Mutating a minibinder against a phage gp6-like head-tail connector protein

The target is a phage gp6-like head-tail connector protein from Anaeromyxobacter.

Target sequence: MATLASLTDLKGYLGITAAAEDALLSRLLTGSSDFLEKATGRTFAAEGHTGTFDGDDSRLLFPTHTPILSVTSLTVDGRTITERGSWDAEGFVVRPYYLELSSGLCFTRGLANVGLQYSAGFETVPGDVQQAVITLSALAYKERTRVGVLSNTVQGEAFSYQTLTLPQSVQSVVDAWRVLL

Starting binder: MKKEKYFDKTVRELMRELYSELIRYLEALNNGDPDAEKHMKRIIKLLRKLSRRSEFKQFKEYAERLASNKPFSEMREEIVFRLIIIFKKLIRQ

Predicted structure:
């Protein structure tokens, strides 16, 4: 999975300039990013997607991955529909959470007859999400060091982010971004 | 969550009314129509009513997050989108 914050920013937060622990810090960033995405139910990084959907005779399509950044192609019954920049042109309009067809078009009722290639996510990971990942990674780093003095078992096991008591600042970000499904 | 047909008539009517208001909210947003807030208020009330049933208790949290967000925020729009996805699966198949 892509990390939601940079190694450079984590090292700056921790005051670390040397490269000796870069592999560990990168692994903590990956784990913290994965935890945050699972805890919120979101994928924050922009990615390409291909999907098929059933037409329902409506003018709206709600794709699986959002917010929508761009659409490469949209087909209905194998016929390409062109993106339009204005509401008065024929074609589709991209909204952050759905596509809308101009009047006179519809997603004809059918089974798997709508094809969509698109990009979804955030162009830039939100700053509060970035900071939450940094904070959580820094906590995991500090707890590794403290527990490593007391027990080698915890150091030999990747920190289970499921068992950490989240800092209030991280919990607030999780709550703010949590998908309600 | 159970399909619409497995609920009593009162719950089914609330579910269909909520779905209608979700769609109307998006249409009002797209048109810059200030009546979007009227639809949002109805959405919140319907979510609270449905949340009295154990099957929908999480709708109370949805209602409170919608109520606490600014009008026309992307967070409201996203919550509406996710509710639409839920109800498309539950209503009429």
């Amino acid at each position: 999975m892509a990390t939601l914050a940079s190694l450079t920013d984590l090292k700056g937060y921790l005051g670390i300039t040397a490269a000796a622990e870069d592999a560990l810090l990168s692994r903590l960033l990956t784990g913290s990013s994965d935890f945050l995405e699972k805890a919120t139910g979101r994928t924050f990084a922009a990615e390409g997607h291909t999907g098929t959907f059933d037409g329902d005779d409506s003018r709206l399509l709600f794709p699986t991955h959002t917010p929508i950044l761009s659409v490469t192609s949209l087909t209905v019954d194998g016929r390409t529909i062109t993106e339009r920049g204005s509401w008065d042109a024929e074609g589709f309009v991209v909204r952050p959470y759905y596509l809308e067809l101009s009047s006179g078009l519809c997603f004809t009722r059918g089974l798997a007859n709508v094809g969509l290639q698109y990009s979804a996510g955030f162009e830039t990971v939100p700053g509060d999400v970035q900071q939450a990942v940094i904070t959580l990674s820094a906590l995991a780093y500090k707890e590794r060091t403290r527990v490593g003095v007391l027990s080698n078992t915890v150091q030999g096991e990747a920190f289970s982010y499921q068992t950490l008591t989240l800092p209030q600042s991280v919990q607030s970000v999780v709550d703010a971004w949590r998908v309600l499904l | 969550m159970k399909k619409e047909k497995y609920f009593d008539k009162t719950v089914r009517e609330l579910m269909r009314e909520l779905y209608s208001e979700l769609i109307r909210y998006l249409e009002a947003l797209n048109n810059g129509d200030p009546d979007a807030e009227k639809h949002m208020k109805r959405i919140i009330k319907l979510l609270r009513k449905l949340s009295r049933r154990s099957e929908f208790k999480q709708f109370k949290e949805y209602a409170e997050r919608l109520a606490s967000n600014k009008p026309f925020s992307e967070m409201r729009e996203e919550i509406v989108f996710r509710l639409i996805i839920i109800f498309k699966k539950l209503i009429r198949q």

Every structure and outcome here is a computed prediction, untested by experiment.

The first mutant of the binder carries Leu26Asp and Glu77Asp, and predicted binding is weaker. Leu26, in helix 1, lies against the target's Phe62 and Tyr98, and Glu77, in helix 4, against its Tyr97. The mutant cannot be placed reliably, but a carboxylate probably suits those rings less than leucine does. The starting design remains the incumbent.

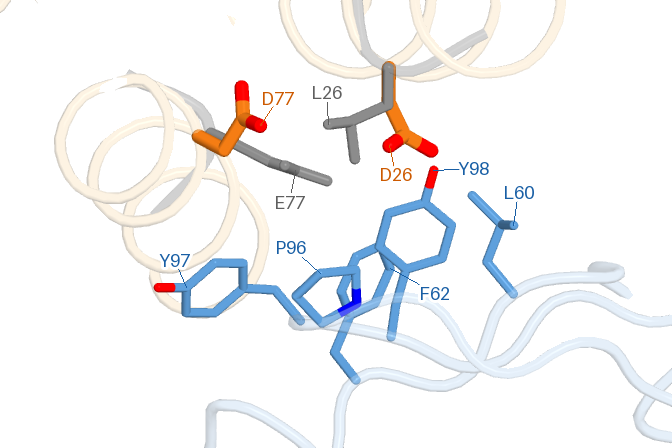
Leu26Asp and Glu77Asp, overlaid on the earlier pose near the target's Phe62, Tyr97 and Tyr98, with old side chains gray, new ones orange and target residues blue. Each close-up shows one of several predicted models, with close polar atoms joined by dashes; the discussion ignores those that don't recur across predictions.

Asn30Val with Glu74Leu leaves predicted binding essentially unchanged. In helix 1, valine still touches the target's Arg95, Tyr98 and Glu100 but gives up asparagine's hydrogen bonds to them. In helix 4, Glu74 only grazes the target's Tyr97, whereas leucine rests on both it and Pro96. Loss and gain may cancel, and neither mutation is kept.

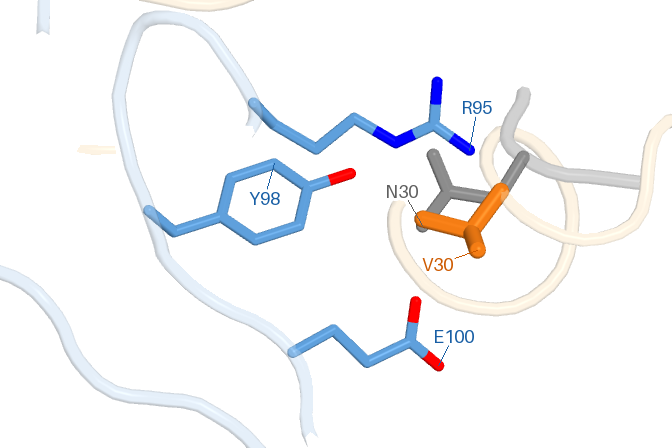
Asn30Val beside the target's Arg95, Tyr98 and Glu100.

Glu78Thr and Ile85Leu, both in helix 4, make predicted binding much weaker, and the incumbent stands. Glu78 forms a salt bridge with the target's Arg42 and leans on its Tyr97, while Ile85 only brushes its Phe62. With no dependable pose for the mutant, the two effects cannot be separated.

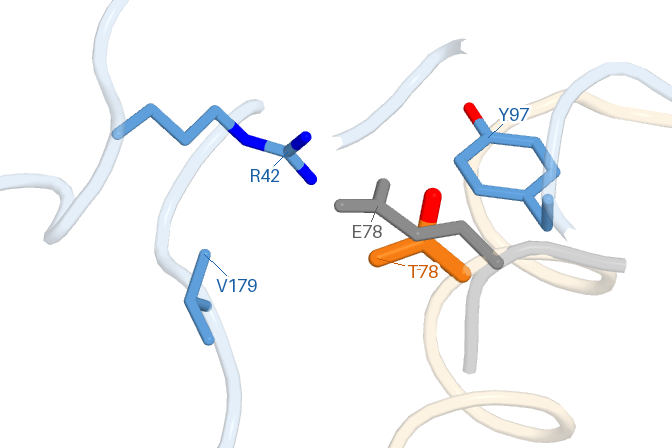
Glu78Thr, overlaid on the earlier pose, with the target's Arg42, Tyr97 and Val179.

With Arg82Leu and Ile85Met, predicted binding is again far weaker and the pose uncertain, so both are dropped. Arg82, in helix 4, contacts the target's Val179 but sits near its like-charged Arg42. Any relief of that repulsion is evidently insufficient. Both mutants replacing Ile85 fare badly, hinting that it matters more than its slight contact suggests.

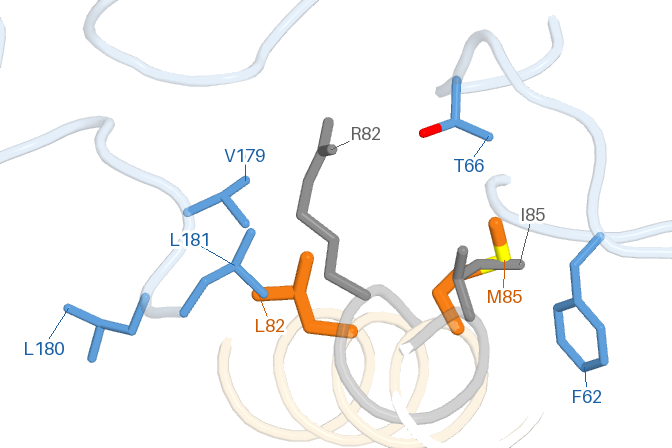
Arg82Leu and Ile85Met near the target's Phe62, Thr66 and Val179.

Glu77Ser with Arg92Gln gives weaker predicted binding and is set aside. Arg92, late in helix 4, has no consistent partner in the incumbent. The mutant's placement is unreliable, but serine, like aspartate earlier, may be too short to cover the target's Tyr97 as Glu77 does.

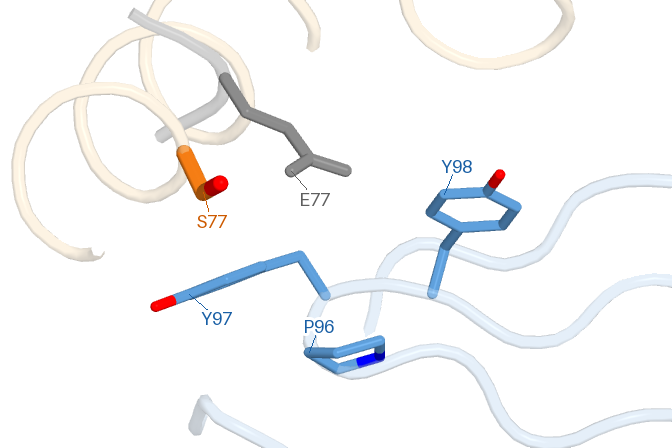
Glu77Ser beside the target's Pro96, Tyr97 and Tyr98.

Phe81Glu, on its own, leaves predicted binding much weaker, with no trustworthy pose. In the incumbent, which stays, this helix 4 ring nestles among the target's Phe62, Thr66 and Tyr97. Glutamate presumably forfeits that aromatic packing and brings a charge that is costly to bury.

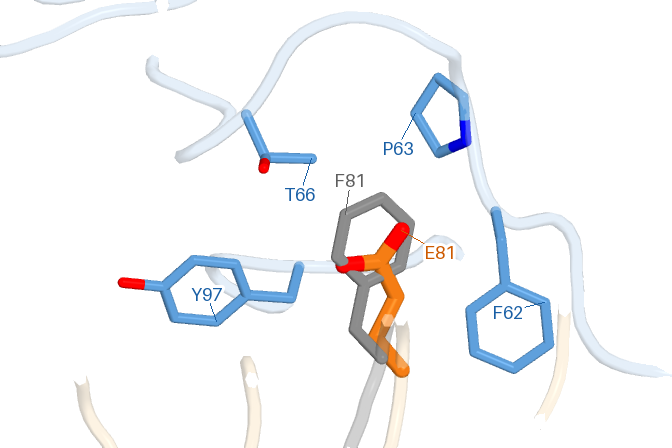
Phe81Glu among the target's Phe62, Pro63, Thr66 and Tyr97.

Ile43Ala with Phe81His makes predicted binding stronger, and this mutant becomes the incumbent. Histidine keeps phenylalanine's contacts and adds a hydrogen bond to the backbone of the target's Pro63, so the pocket seems to welcome a ring with a polar edge. Position 43, in helix 2, stays out of the interface, though an indirect contribution is possible. The salt bridge from binder Glu61 to target Arg178 disappears.

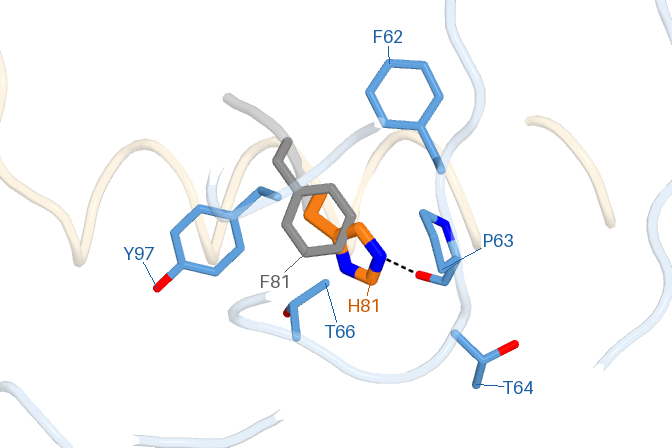
Phe81His among the target's Phe62, Pro63, Thr64, Thr66 and Tyr97.

For Glu61Leu with Glu78Trp, predicted binding is weaker, and neither is retained. Position 61, in helix 3, touches the target's Leu180 either way. Tryptophan trades the salt bridge and Tyr97 contact of Glu78 for packing against the target's Arg42 and Val179, while binder Glu74 reaches target Phe122. The indole may be too bulky here.

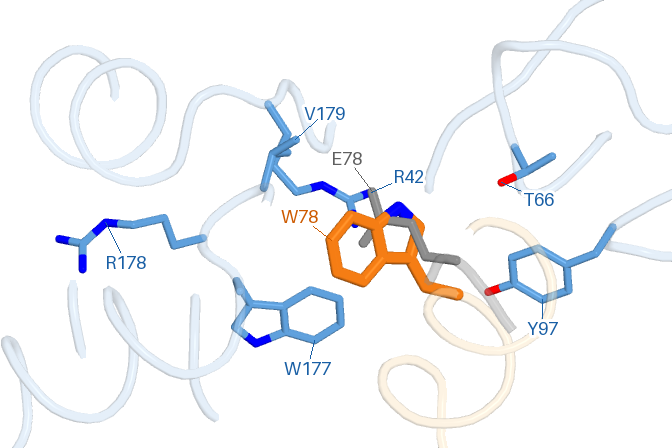
Glu78Trp near the target's Arg42, Tyr97, Trp177 and Val179.

Ile84Leu and Lys88Arg together make predicted binding far weaker, leaving the incumbent in place. In helix 4, Ile84 rests on the target's Phe62 and Lys88 pairs with its Asp56. Both mutations preserve the chemistry, so side-chain shape may matter, but the pose is too uncertain to say.

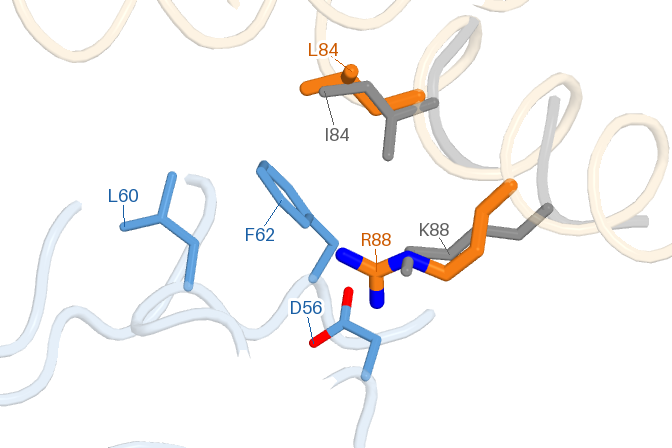
Ile84Leu and Lys88Arg, overlaid on the earlier pose, with the target's Asp56, Leu60 and Phe62.

Glu77Arg with Ile79Ser yields much weaker predicted binding and is discarded. Arginine still lies on the target's Tyr97, neither residue at 79 steadily touches the target, and helix 3 even gains contacts with target Arg178 and Leu181. The contacts do not explain the drop; perhaps serine destabilizes helix 4, or the charge reversal is unwelcome.

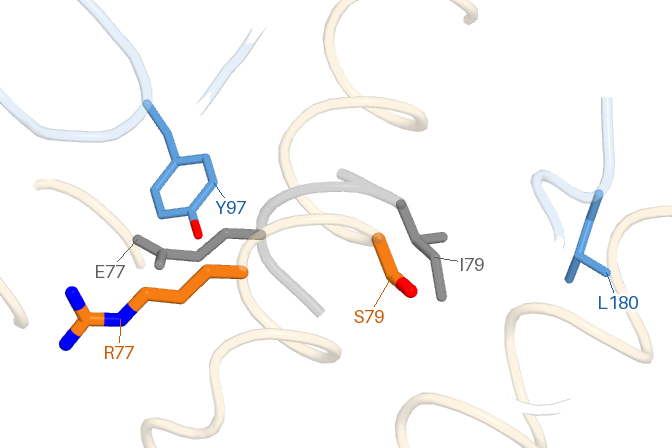
Glu77Arg and Ile79Ser with the target's Tyr97 and Leu180.

After Glu74His and Ile79Phe, predicted binding is weaker, so the incumbent holds. His74 hydrogen-bonds through its backbone to the target's Tyr97, which glutamate only grazes, and meets its Phe122 and Trp177. Phe79 newly reaches the target's Leu180 and Leu181. These added contacts leave the result unexplained, although both replacements of Ile79 accompany a decline.

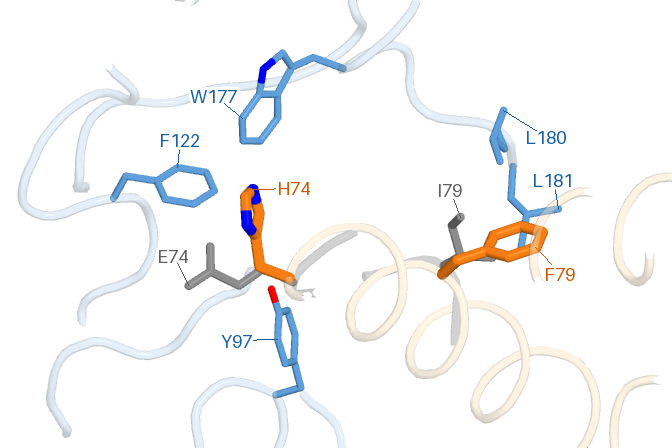
Glu74His and Ile79Phe with the target's Tyr97, Phe122, Trp177, Leu180 and Leu181.

Glu78Thr returns, now alone, and predicted binding is stronger, giving a new incumbent. Threonine abandons the target's Arg42 and Tyr97 and settles against its Trp177. Binder Gln58 and Glu74 pick up target Leu181 and Phe122, and His81 gains a hydrogen bond to target Thr66. A small side chain may allow a closer fit that outweighs the salt bridge. This casts suspicion on Ile85Leu in the earlier pairing, although that mutant also lacked His81 and Ala43.

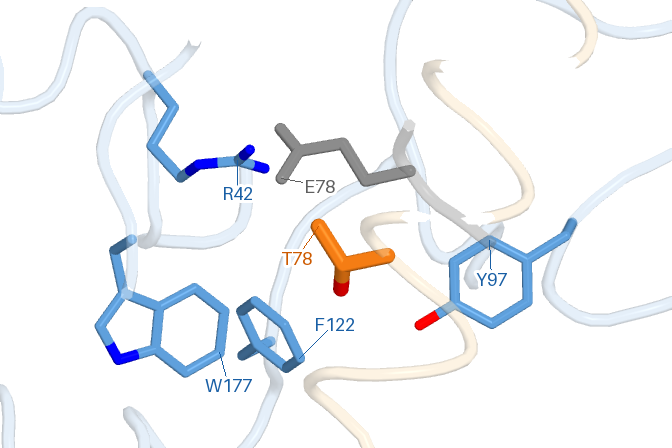
Glu78Thr with the target's Arg42, Tyr97, Phe122 and Trp177.

Under Glu74Phe and Ile84Tyr, predicted binding becomes much weaker, and neither goes forward. Glu74 and Ile84 already lie against the target's Phe122 and Phe62, respectively, so larger rings could crowd the interface. No reliable pose emerges to confirm that.

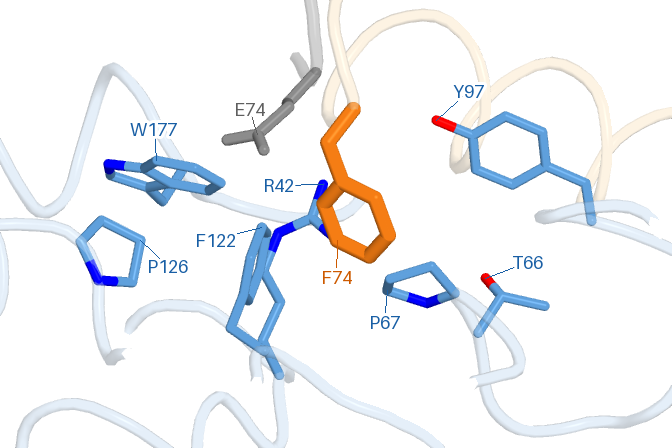
Glu74Phe near the target's Tyr97, Phe122, Pro126 and Trp177.

Lys3Phe with Met75Leu gives stronger predicted binding and takes over as the incumbent. Position 3, in the N-terminal loop, has no lasting target contact before or after. In helix 4, leucine covers the target's Ala176 and Trp177 as methionine does, perhaps more snugly for being less flexible. Binder Arg65 and Glu74 gain contacts with target Leu180 and Pro126, but neither mutation can be credited alone.

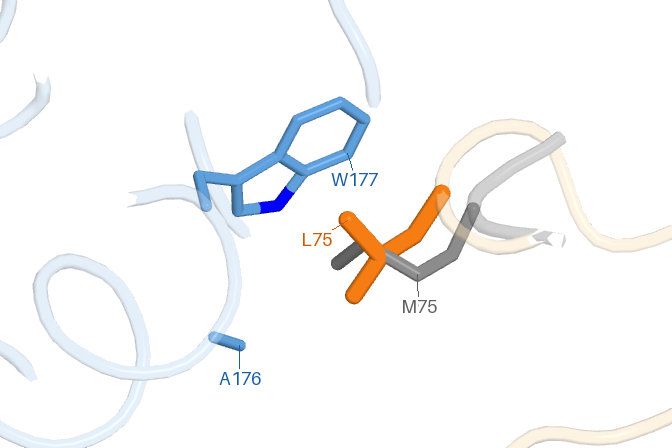
Met75Leu against the target's Ala176 and Trp177.

With Glu27Val and Tyr62Arg, predicted binding is stronger, and both are kept. In helix 1, Glu27 only skims the target's Leu60 and Tyr98, whereas valine sits on Tyr98, which binder Leu26 releases. In helix 3, Tyr62 contacts the target's Leu180 and Leu181 and hydrogen-bonds to the Leu180 backbone. Arginine still touches Leu180 but bonds instead to the backbone of target Asp175 and Ala176. It plausibly caps the end of that helix, despite the target's like-charged Arg178 nearby. Binder Arg82 takes over the Leu180 backbone bond.

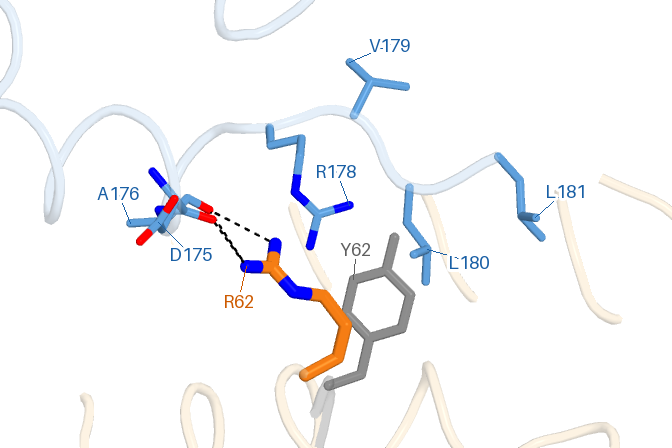
Tyr62Arg near the target's Asp175, Ala176, Arg178 and Leu180.

This mutant is the best overall, with a confidently modelled interface and much stronger predicted binding than the start. It carries Lys3Phe, Glu27Val, Ile43Ala, Tyr62Arg, Met75Leu, Glu78Thr and Phe81His.

Final binder: MKFEKYFDKTVRELMRELYSELIRYLVALNNGDPDAEKHMKRAIKLLRKLSRRSEFKQFKERAERLASNKPFSELRETIVHRLIIIFKKLIRQ

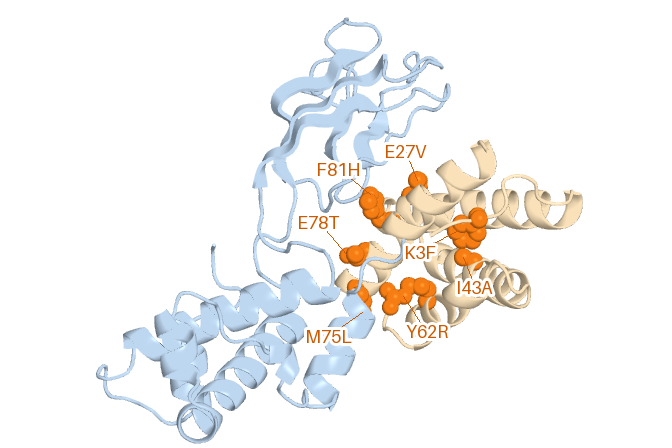
The final complex, with the target pale blue, the binder pale orange and side chains that differ from the start as orange spheres.

The predictions favor a binder that covers the target's aromatic residues with modestly sized side chains. Position 81 wants a ring among the target's Phe62, Thr66 and Tyr97, preferably one that can hydrogen-bond, as histidine does. Around it, binder Ile23 and Ile84 cover Phe62, Val27 covers Tyr98, and Glu77 covers Tyr97. Against the target's Trp177, the favored residues are a small threonine at 78 and a leucine at 75.

The target's C-terminal stretch offers backbone hydrogen bonds to binder Arg62 and Arg82, and its leucines take nonpolar packing from Phe3, Phe59 and Ile86 in the final model. Binder Lys88 and Arg92 pair with target Asp56 and Asp54.

The predictions disfavor glutamate at 81 most clearly. On the less certain evidence of paired mutations, they also argue against aspartate at 26, bulky rings at 74, 78 and 84, and replacing Glu77, Ile79, Ile84 or Ile85. Extra contacts alone do not ensure stronger predicted binding, and a salt bridge can be worth giving up.